The target is a bacterial STAS/SEC14 domain-containing protein, and the binder is a minibinder of 63 residues.

Target sequence: MLEHGSFSMEINAQTLIIRCYGAWNIQTVIRMCQEYKEHVNSISDSPWACLVDFTQWELSTPEMWEHIDELNEWGNANNQKFEAVVCSLSIQKHLMEISHDVLTNVDARFFDNLTQAYEWLDEVGVYQQ

Starting binder sequence: MSKYLEYLAKLGIKSKEDAEELKDLIKKSEEKAKNADDEDREFYEEKIKNLKEMLEVVISNLQ

Modelled complex:
Amino acid sequence: MLEHGSFSMEINAQTLIIRCYGAWNIQTVIRMCQEYKEHVNSISDSPWACLVDFTQWELSTPEMWEHIDELNEWGNANNQKFEAVVCSLSIQKHLMEISHDVLTNVDARFFDNLTQAYEWLDEVGVYQQ
Amino acid sequence: MSKYLEYLAKLGIKSKEDAEELKDLIKKSEEKAKNADDEDREFYEEKIKNLKEMLEVVISNLQ
């Protein structure tokens, strides 16, 4: 089956930025998890952060959440210290709050907009504006 | 699928806002399914089913 939805990733300093678009099927989730680890491997020797931009994300297949739990367990065990999430929908925030249960070593926060998220990540020293 | 059921059970904040957002996503997906080819239609029909399951949980908890 073809991928539905899309994403982009980039690294800024010690922050992985993930921008998510549309509604995802499992093929998109699997590729995202693989590329996430590939990008983070370049920065994971030191404290790092993830910025999740959900402002254009329309949820995913329900199978996503077991993959996200595994990815978050990996980040928690591999020097992740911060996560910033920007949501446009309350349901996005509530689902992500559940996924954050495994992030025991991570300061995870939600912001109303990307500008506030960037300011926080810069303040904590992982993002260069 | 057991992880999905765990997430539905933990879907904690049950608000009118969540319900309205889910209804809007369902409507958007129904419009996309109407105009889609067979593969895309199958994807959107499955998405609609899952969104309705989430919506039912949210509505149940508002009662």

Every structure and every binding effect described here is computed rather than measured; plausible as they may be, they remain predictions.

## Trial 1: Y4->M + Y7->K + L11->R + D18->V

What happens when four positions on the binder's first two helices change together? In the starting design, Y4 rests against the target's P62. Y7 lies against W65, D69, I98 and S99 and hydrogen-bonds to D69. L11 touches I91, while D18, on helix 2, hydrogen-bonds to S90, H94 and the backbone of I91.

The modelled interface improves, so all four mutations carry forward into the current lead. M4 now reaches W65, L95 and I98. K7 forms a salt bridge with the target's D69, R11 forms one with D101, and both also touch I98. V18 sits against S90 and I91, giving up the hydrogen bonds of D18. The binder's K3 loses its own salt bridge with D69. A likely contributor is the pairing of two new positive charges with target acids, though this trial cannot divide the credit among the four.

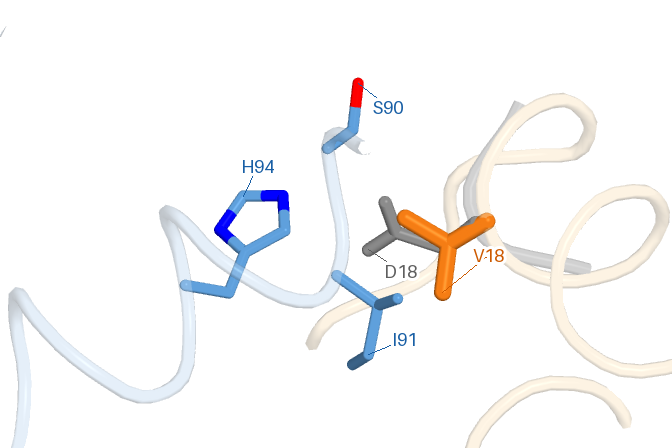
Close-up of D18->V, with the old side chain in gray, the new one in orange and the target's S90, I91 and H94 in blue. These views use one predicted model apiece and draw its polar contacts as dashes; the discussion ignores those that don't recur across predictions.

## Trial 2: E39->D

Does an acid on helix 3 need its full length? E39 hydrogen-bonds to the target's H4 in the current lead, and aspartate keeps the negative charge on a side chain one carbon shorter.

The swap is predicted to be neutral, and the lead stays as it was. D39 still hydrogen-bonds to H4, which probably explains why so little changes.

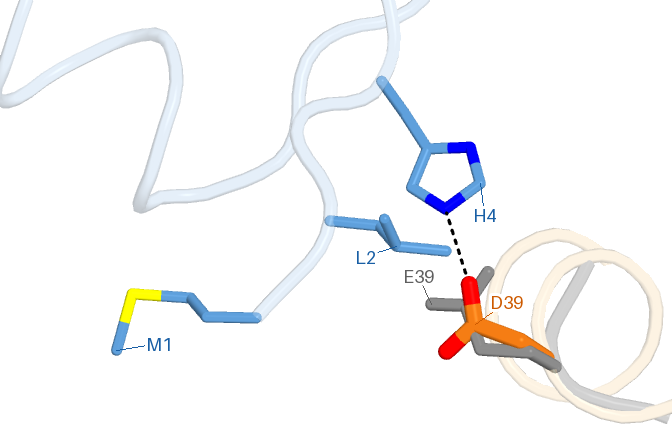
Close-up of E39->D beside the target's M1, L2 and H4.

## Trial 3: R11->E + E17->V + L25->V + E39->P

Can these four positions take a different set of side chains? In the lead, R11 touches the target's I98 and pairs with D101. E17 hydrogen-bonds to S90, L25 packs against E58 and L59, and E39 hydrogen-bonds to H4.

This combination is computed to be strongly unfavorable, and none of it is kept. E11 still touches I98 but now places a negative charge near the target's D101. V17 and V25 make only marginal contact, with S90 and L89 respectively, and P39 has no lasting contact at all. The binder's K28 also loses its salt bridge with E58, while E21 gains a hydrogen bond to S90. Repulsion between E11 and D101 may be part of the problem, but the four effects cannot be separated.

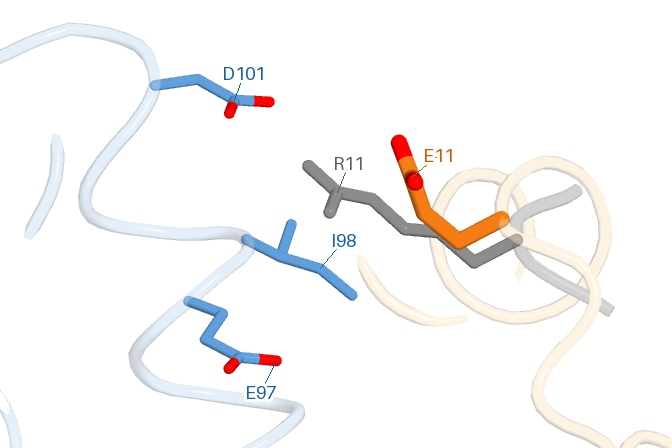
Close-up of R11->E near the target's E97, I98 and D101.

## Trial 4: L8->V

What does a smaller hydrophobic residue do in the middle of helix 1? L8 packs against the target's I91 and I98, and valine shortens that side chain while keeping it greasy.

By the score, the valine version is superior, and L8->V joins the four earlier mutations in the current lead. Yet V8 makes less contact than leucine did, only grazing L95 and I98. The listed contacts therefore don't explain the gain.

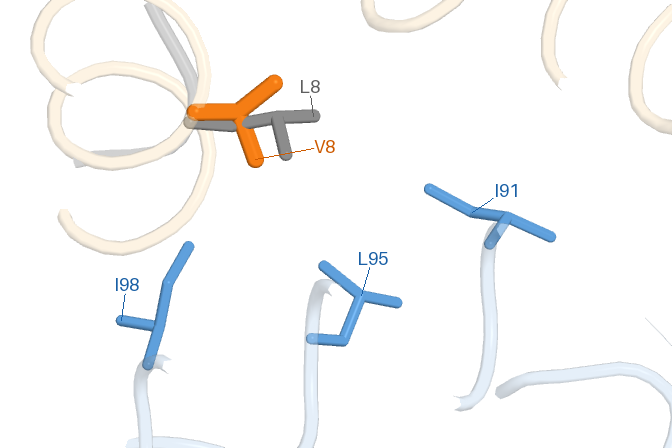
Close-up of L8->V beside the target's I91, L95 and I98.

## Trial 5: E39->D

Does the shorter acid behave differently now that V8 is in place? In this lead, E39 lies against the target's L2, and its side chain hydrogen-bonds to the backbone there.

Predicted binding is essentially unchanged, so glutamate stays. D39 only skims M1, L2 and H4, without the hydrogen bond. The trial 2 result repeats even though the contact is weaker this time, which suggests that this interaction adds little to the prediction.

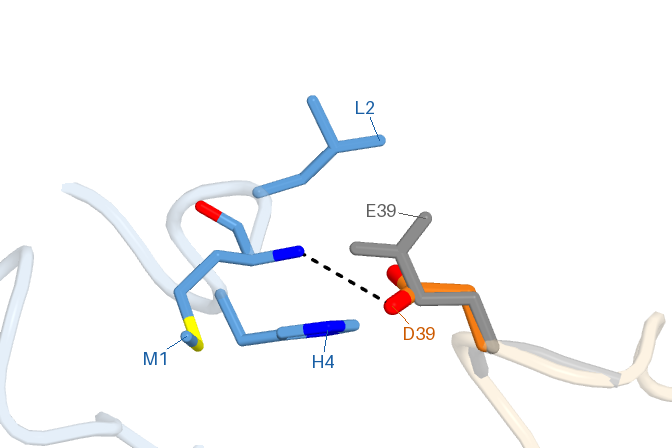
Close-up of E39->D in the updated lead, with the target's M1, L2 and H4.

## Trial 6: L25->W

Could a large aromatic side chain cover more of the target from helix 2? L25 packs against the target's E58 and L59, and tryptophan is much bulkier.

The mutation is predicted to impair binding badly, and leucine is retained. W25 does touch more of the target, adding L89 to E58 and L59, and the binder's E17 settles against S90. On helix 3, however, M54 loses its contact with I91. Tryptophan's bulk may disturb the surrounding fit, at a cost that the extra contact doesn't repay.

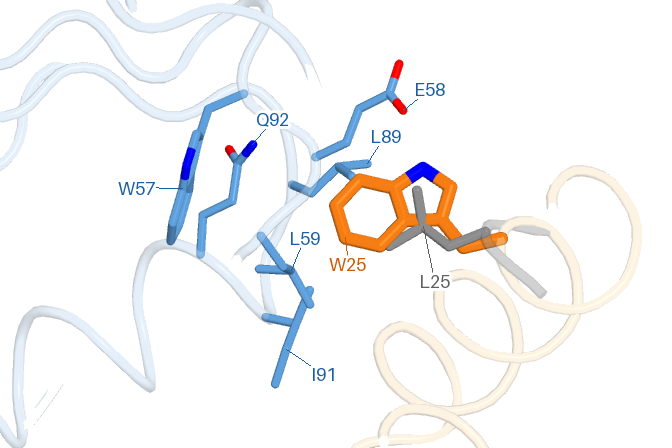
Close-up of L25->W among the target's W57, E58, L59, L89, I91 and Q92.

## Trial 7: R11->I + E17->I + F43->A + M54->A

How does the interface respond to two polar-to-greasy swaps and two truncations at once? R11 touches the target's I98 and pairs with D101, and E17 hydrogen-bonds to S90. On helix 3, F43 packs against H4, A23, W24 and N25, while M54 covers I91 and L95.

The modelled interface deteriorates sharply, and the lead is untouched. I11 keeps I98 but has no charge to offer D101. I17 scarcely meets S90, A43 retains only H4, and A54 has no stable contact. There is some compensation: M4 reaches P62 (while losing I98), E21 hydrogen-bonds to S90 and L25 touches L89. Losing so much side chain at positions 43 and 54 plausibly hurts, but the shares of the four mutations remain unknown.

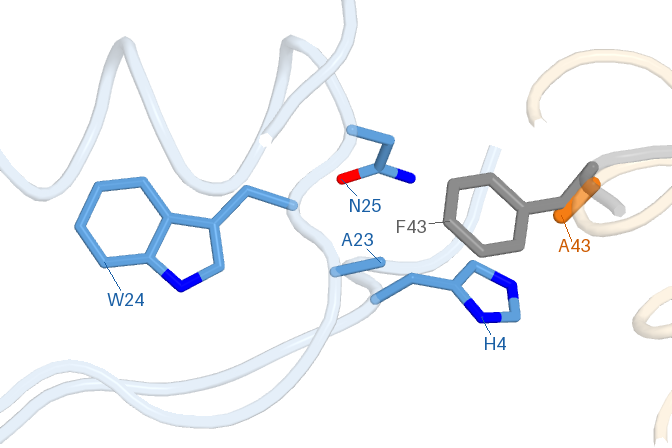
Close-up of F43->A beside the target's H4, A23, W24 and N25.

## Trial 8: I13->V

Does the loop between helices 1 and 2 need isoleucine? I13 packs against the target's H94, and valine is the same kind of side chain, one carbon smaller.

The predicted effect is negligible, and isoleucine stays. V13 still packs against H94, so the smaller hydrophobic residue seems to do the same job.

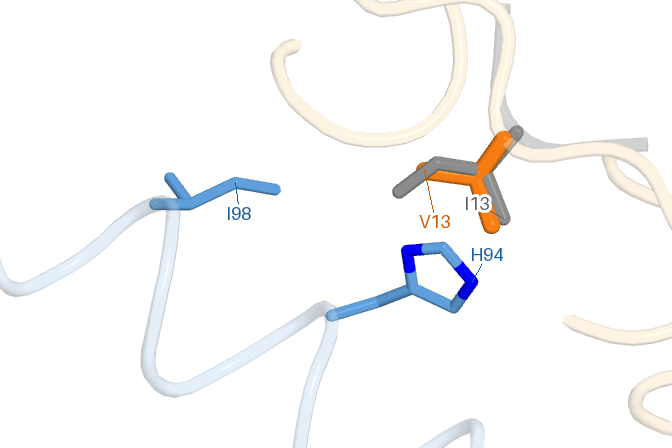
Close-up of I13->V with the target's H94 and I98.

## Trial 9: K16->E

What if a positive charge on helix 2 becomes a negative one? K16 has no steady contact with the target in the lead.

The reversal is computed to be neutral, and lysine remains. E16 has no steady contact either, so its distance from the target probably leaves the charge with little influence.

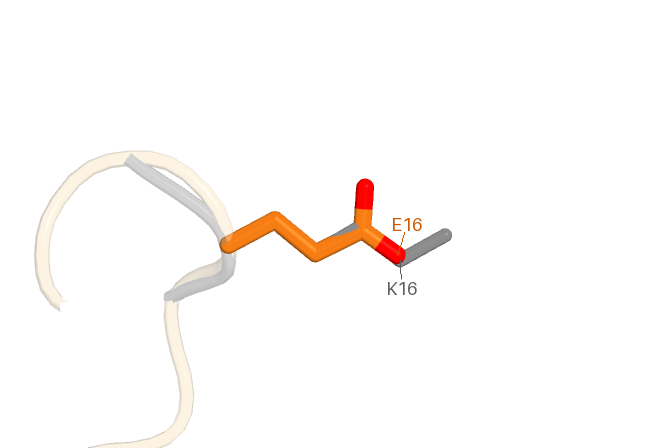
Close-up of K16->E, where no target residue is near enough to be drawn.

## Trial 10: K7->I

Is lysine's charge useful at position 7, or would a purely hydrophobic residue serve? K7 forms a salt bridge with the target's D69 and also lies against I98.

Isoleucine is predicted to be deleterious, and K7 stays. I7 keeps the contact with I98 but cannot pair with D69. The binder's K3 picks up a salt bridge with that same acid, while M4 loses I98. Since this mutation stands alone, it suggests that a positive charge at position 7 itself is worth having.

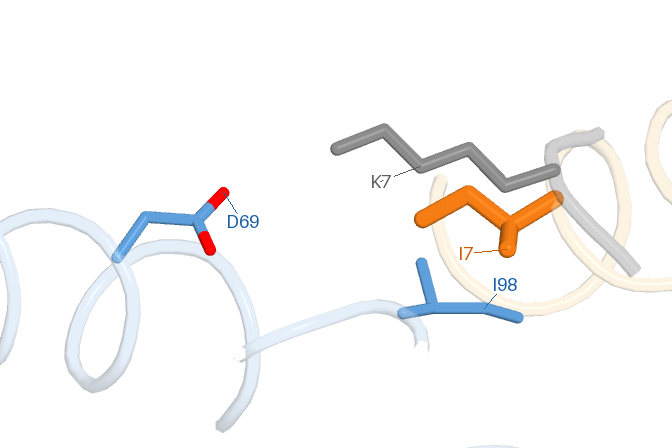
Close-up of K7->I near the target's D69 and I98.

## Trial 11: N50->S

Does it matter which small polar residue sits at position 50 on helix 3? N50 packs against the target's P62, and serine is smaller but still polar.

The two versions are predicted to be about equal, and asparagine is kept. S50 also packs against P62, and that preserved contact is consistent with the flat result.

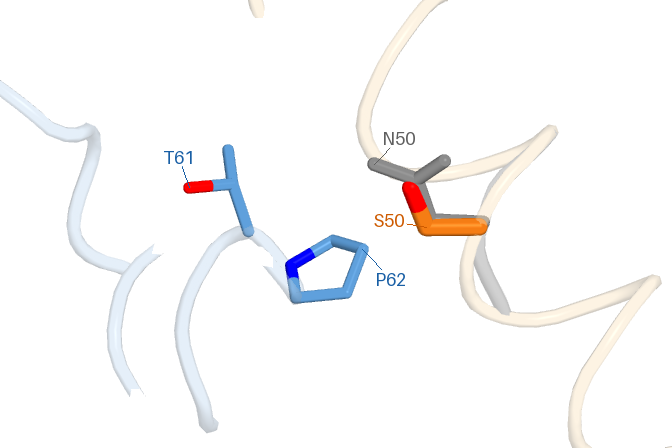
Close-up of N50->S beside the target's T61 and P62.

## Trial 12: R11->F

Can an aromatic ring replace arginine at position 11? R11 combines contact with the target's I98 and a salt bridge with D101.

Phenylalanine is inferior in the prediction, so R11 stays. F11 still covers I98, but the salt bridge is gone. Elsewhere on the binder, S2 loses P62 and M4 loses I98. With only one mutation in play, the lost charge pairing with D101 is a reasonable explanation.

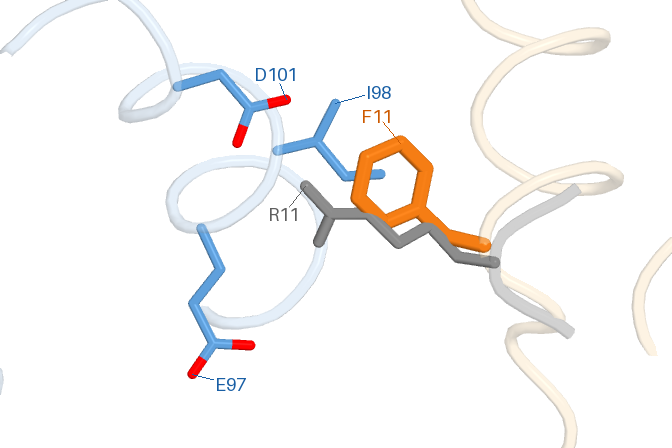
Close-up of R11->F with the target's E97, I98 and D101.

## Trial 13: V18->Y

Would a larger side chain at position 18 gain ground? V18 packs against the target's S90 and I91, and tyrosine brings an aromatic ring and a hydroxyl group.

Predicted binding falls steeply, and valine stays. Y18 keeps S90 and I91 and adds H94, while E21 gains a hydrogen bond to S90. Against that, the binder's M54 loses I91. As with the tryptophan at position 25, added bulk may upset the nearby packing despite the new contacts.

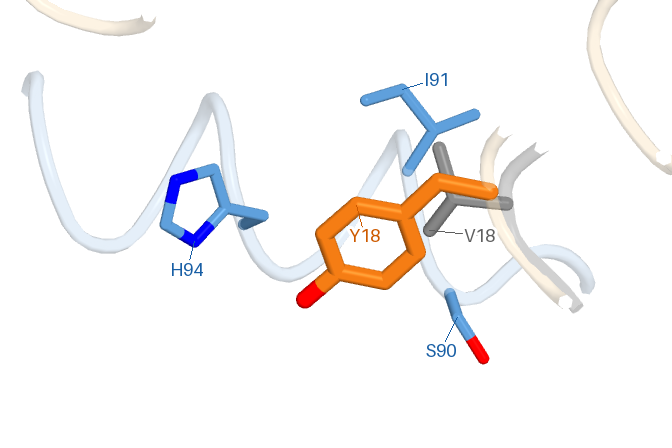
Close-up of V18->Y among the target's S90, I91 and H94.

## Trial 14: K28->L

Does the lysine at position 28 earn its place through charge? K28 only brushes the target's E58 in the lead, and leucine removes the charge.

The change makes no clear difference to the prediction, and K28 stays. L28 brushes E58 in much the same way. A contact this slight probably leaves little to lose.

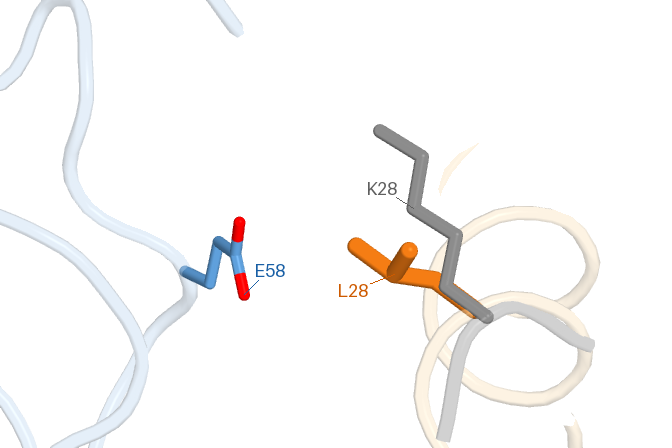
Close-up of K28->L beside the target's E58.

## Trial 15: K3->I + R11->S + L25->V + K32->E

What follows from removing three positive charges and trimming a leucine? K3 lightly touches the target's E66, and K32 does the same with E58. R11 packs against I98 and pairs with D101, while L25 covers E58 and L59.

This set is computed to be highly unfavorable, and the lead stands. I3 packs against E66, but S11 merely grazes I98 and V25 merely grazes L89. E32 brings a negative charge close to the target's E58. New contacts from E21 to S90 and from L22 to I91 don't rescue the design. The loss of positive charge facing an acidic surface may contribute, though no single mutation can be blamed.

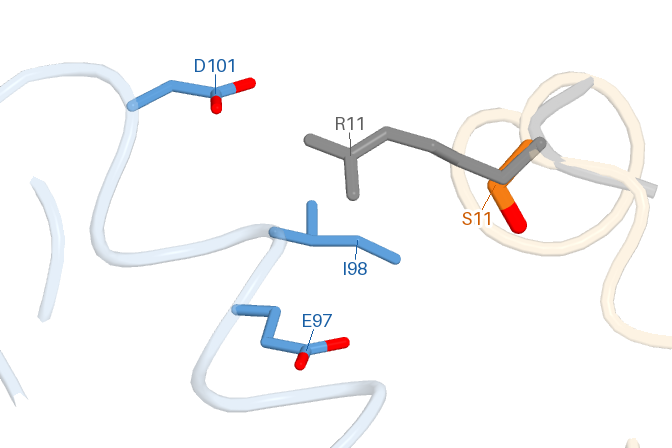
Close-up of R11->S near the target's E97, I98 and D101.

## Trial 16: R11->Y + E21->R + L22->K + K28->I

Can the middle of helix 2 switch from acidic and greasy to positively charged? E21 packs against the target's L89 and S90, and its side chain hydrogen-bonds to the backbone of S90 and I91. L22 lightly touches L59 and I91, K28 skims E58, and R11 holds I98 and D101.

The prediction worsens drastically, and all four mutations are dropped. The model doesn't settle on a reliable placement for this variant, so there are no new contacts to interpret. Losing E21's hydrogen bonds may matter, but the trial cannot isolate that.

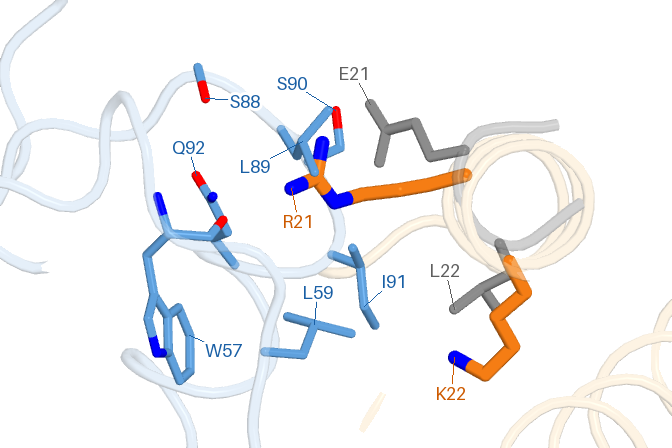
Close-up of E21->R and L22->K, laid onto the earlier design's pose, with the target's W57, L59, S88, L89, S90, I91 and Q92.

## The final design

The overall best is the design from trial 4, carrying Y4->M, Y7->K, L8->V, L11->R and D18->V. It is predicted to be better than the start, with a confidently modelled interface.

Final binder sequence: MSKMLEKVAKRGIKSKEVAEELKDLIKKSEEKAKNADDEDREFYEEKIKNLKEMLEVVISNLQ

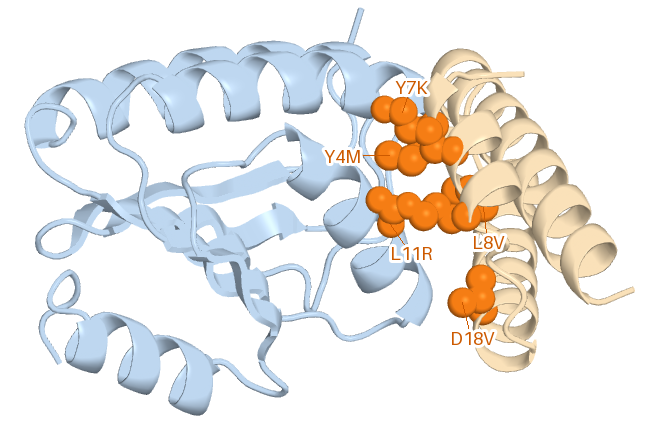
The whole final complex, with the target in pale blue, the binder in pale orange and the side chains that differ from the start as orange spheres.

## What this target wants from a binder

On helix 1, the predictions favor positive side chains that can also lie against the target's I98. Lysine at position 7 faces D69 and arginine at position 11 faces D101; replacing either one alone with a hydrophobic residue makes the prediction worse. Position 8 favors valine over leucine, for reasons the contacts don't reveal. Methionine at position 4 arrives only as part of a group, so its own value is untested.

Helix 2 favors hydrophobic side chains of moderate size: valine at 18, against S90 and I91, and leucine at 25, against E58 and L59. Tyrosine and tryptophan at these positions each look costly on their own. Valine at 25 appears only in groups that fail, so it is doubtful rather than excluded. E17 and E21 offer hydrogen bonds around S90 and are sensibly kept, though their replacements were never tested alone.

On helix 3, F43 covers H4, A23, W24 and N25, while M54 covers I91 and L95. Keeping both large side chains looks prudent, with the same caveat. Positions 13, 16, 28, 39 and 50 tolerate the single swaps tried, which leaves some freedom there.

The main things to avoid are extra bulk at 18 and 25 and the loss of positive charge at 7 and 11. Negative charge near D101 or E58 is also a risk, though it was seen only in combinations. More contact is not a reliable guide: the predictions reject some larger side chains that touch more of the target and favor a smaller one that touches less.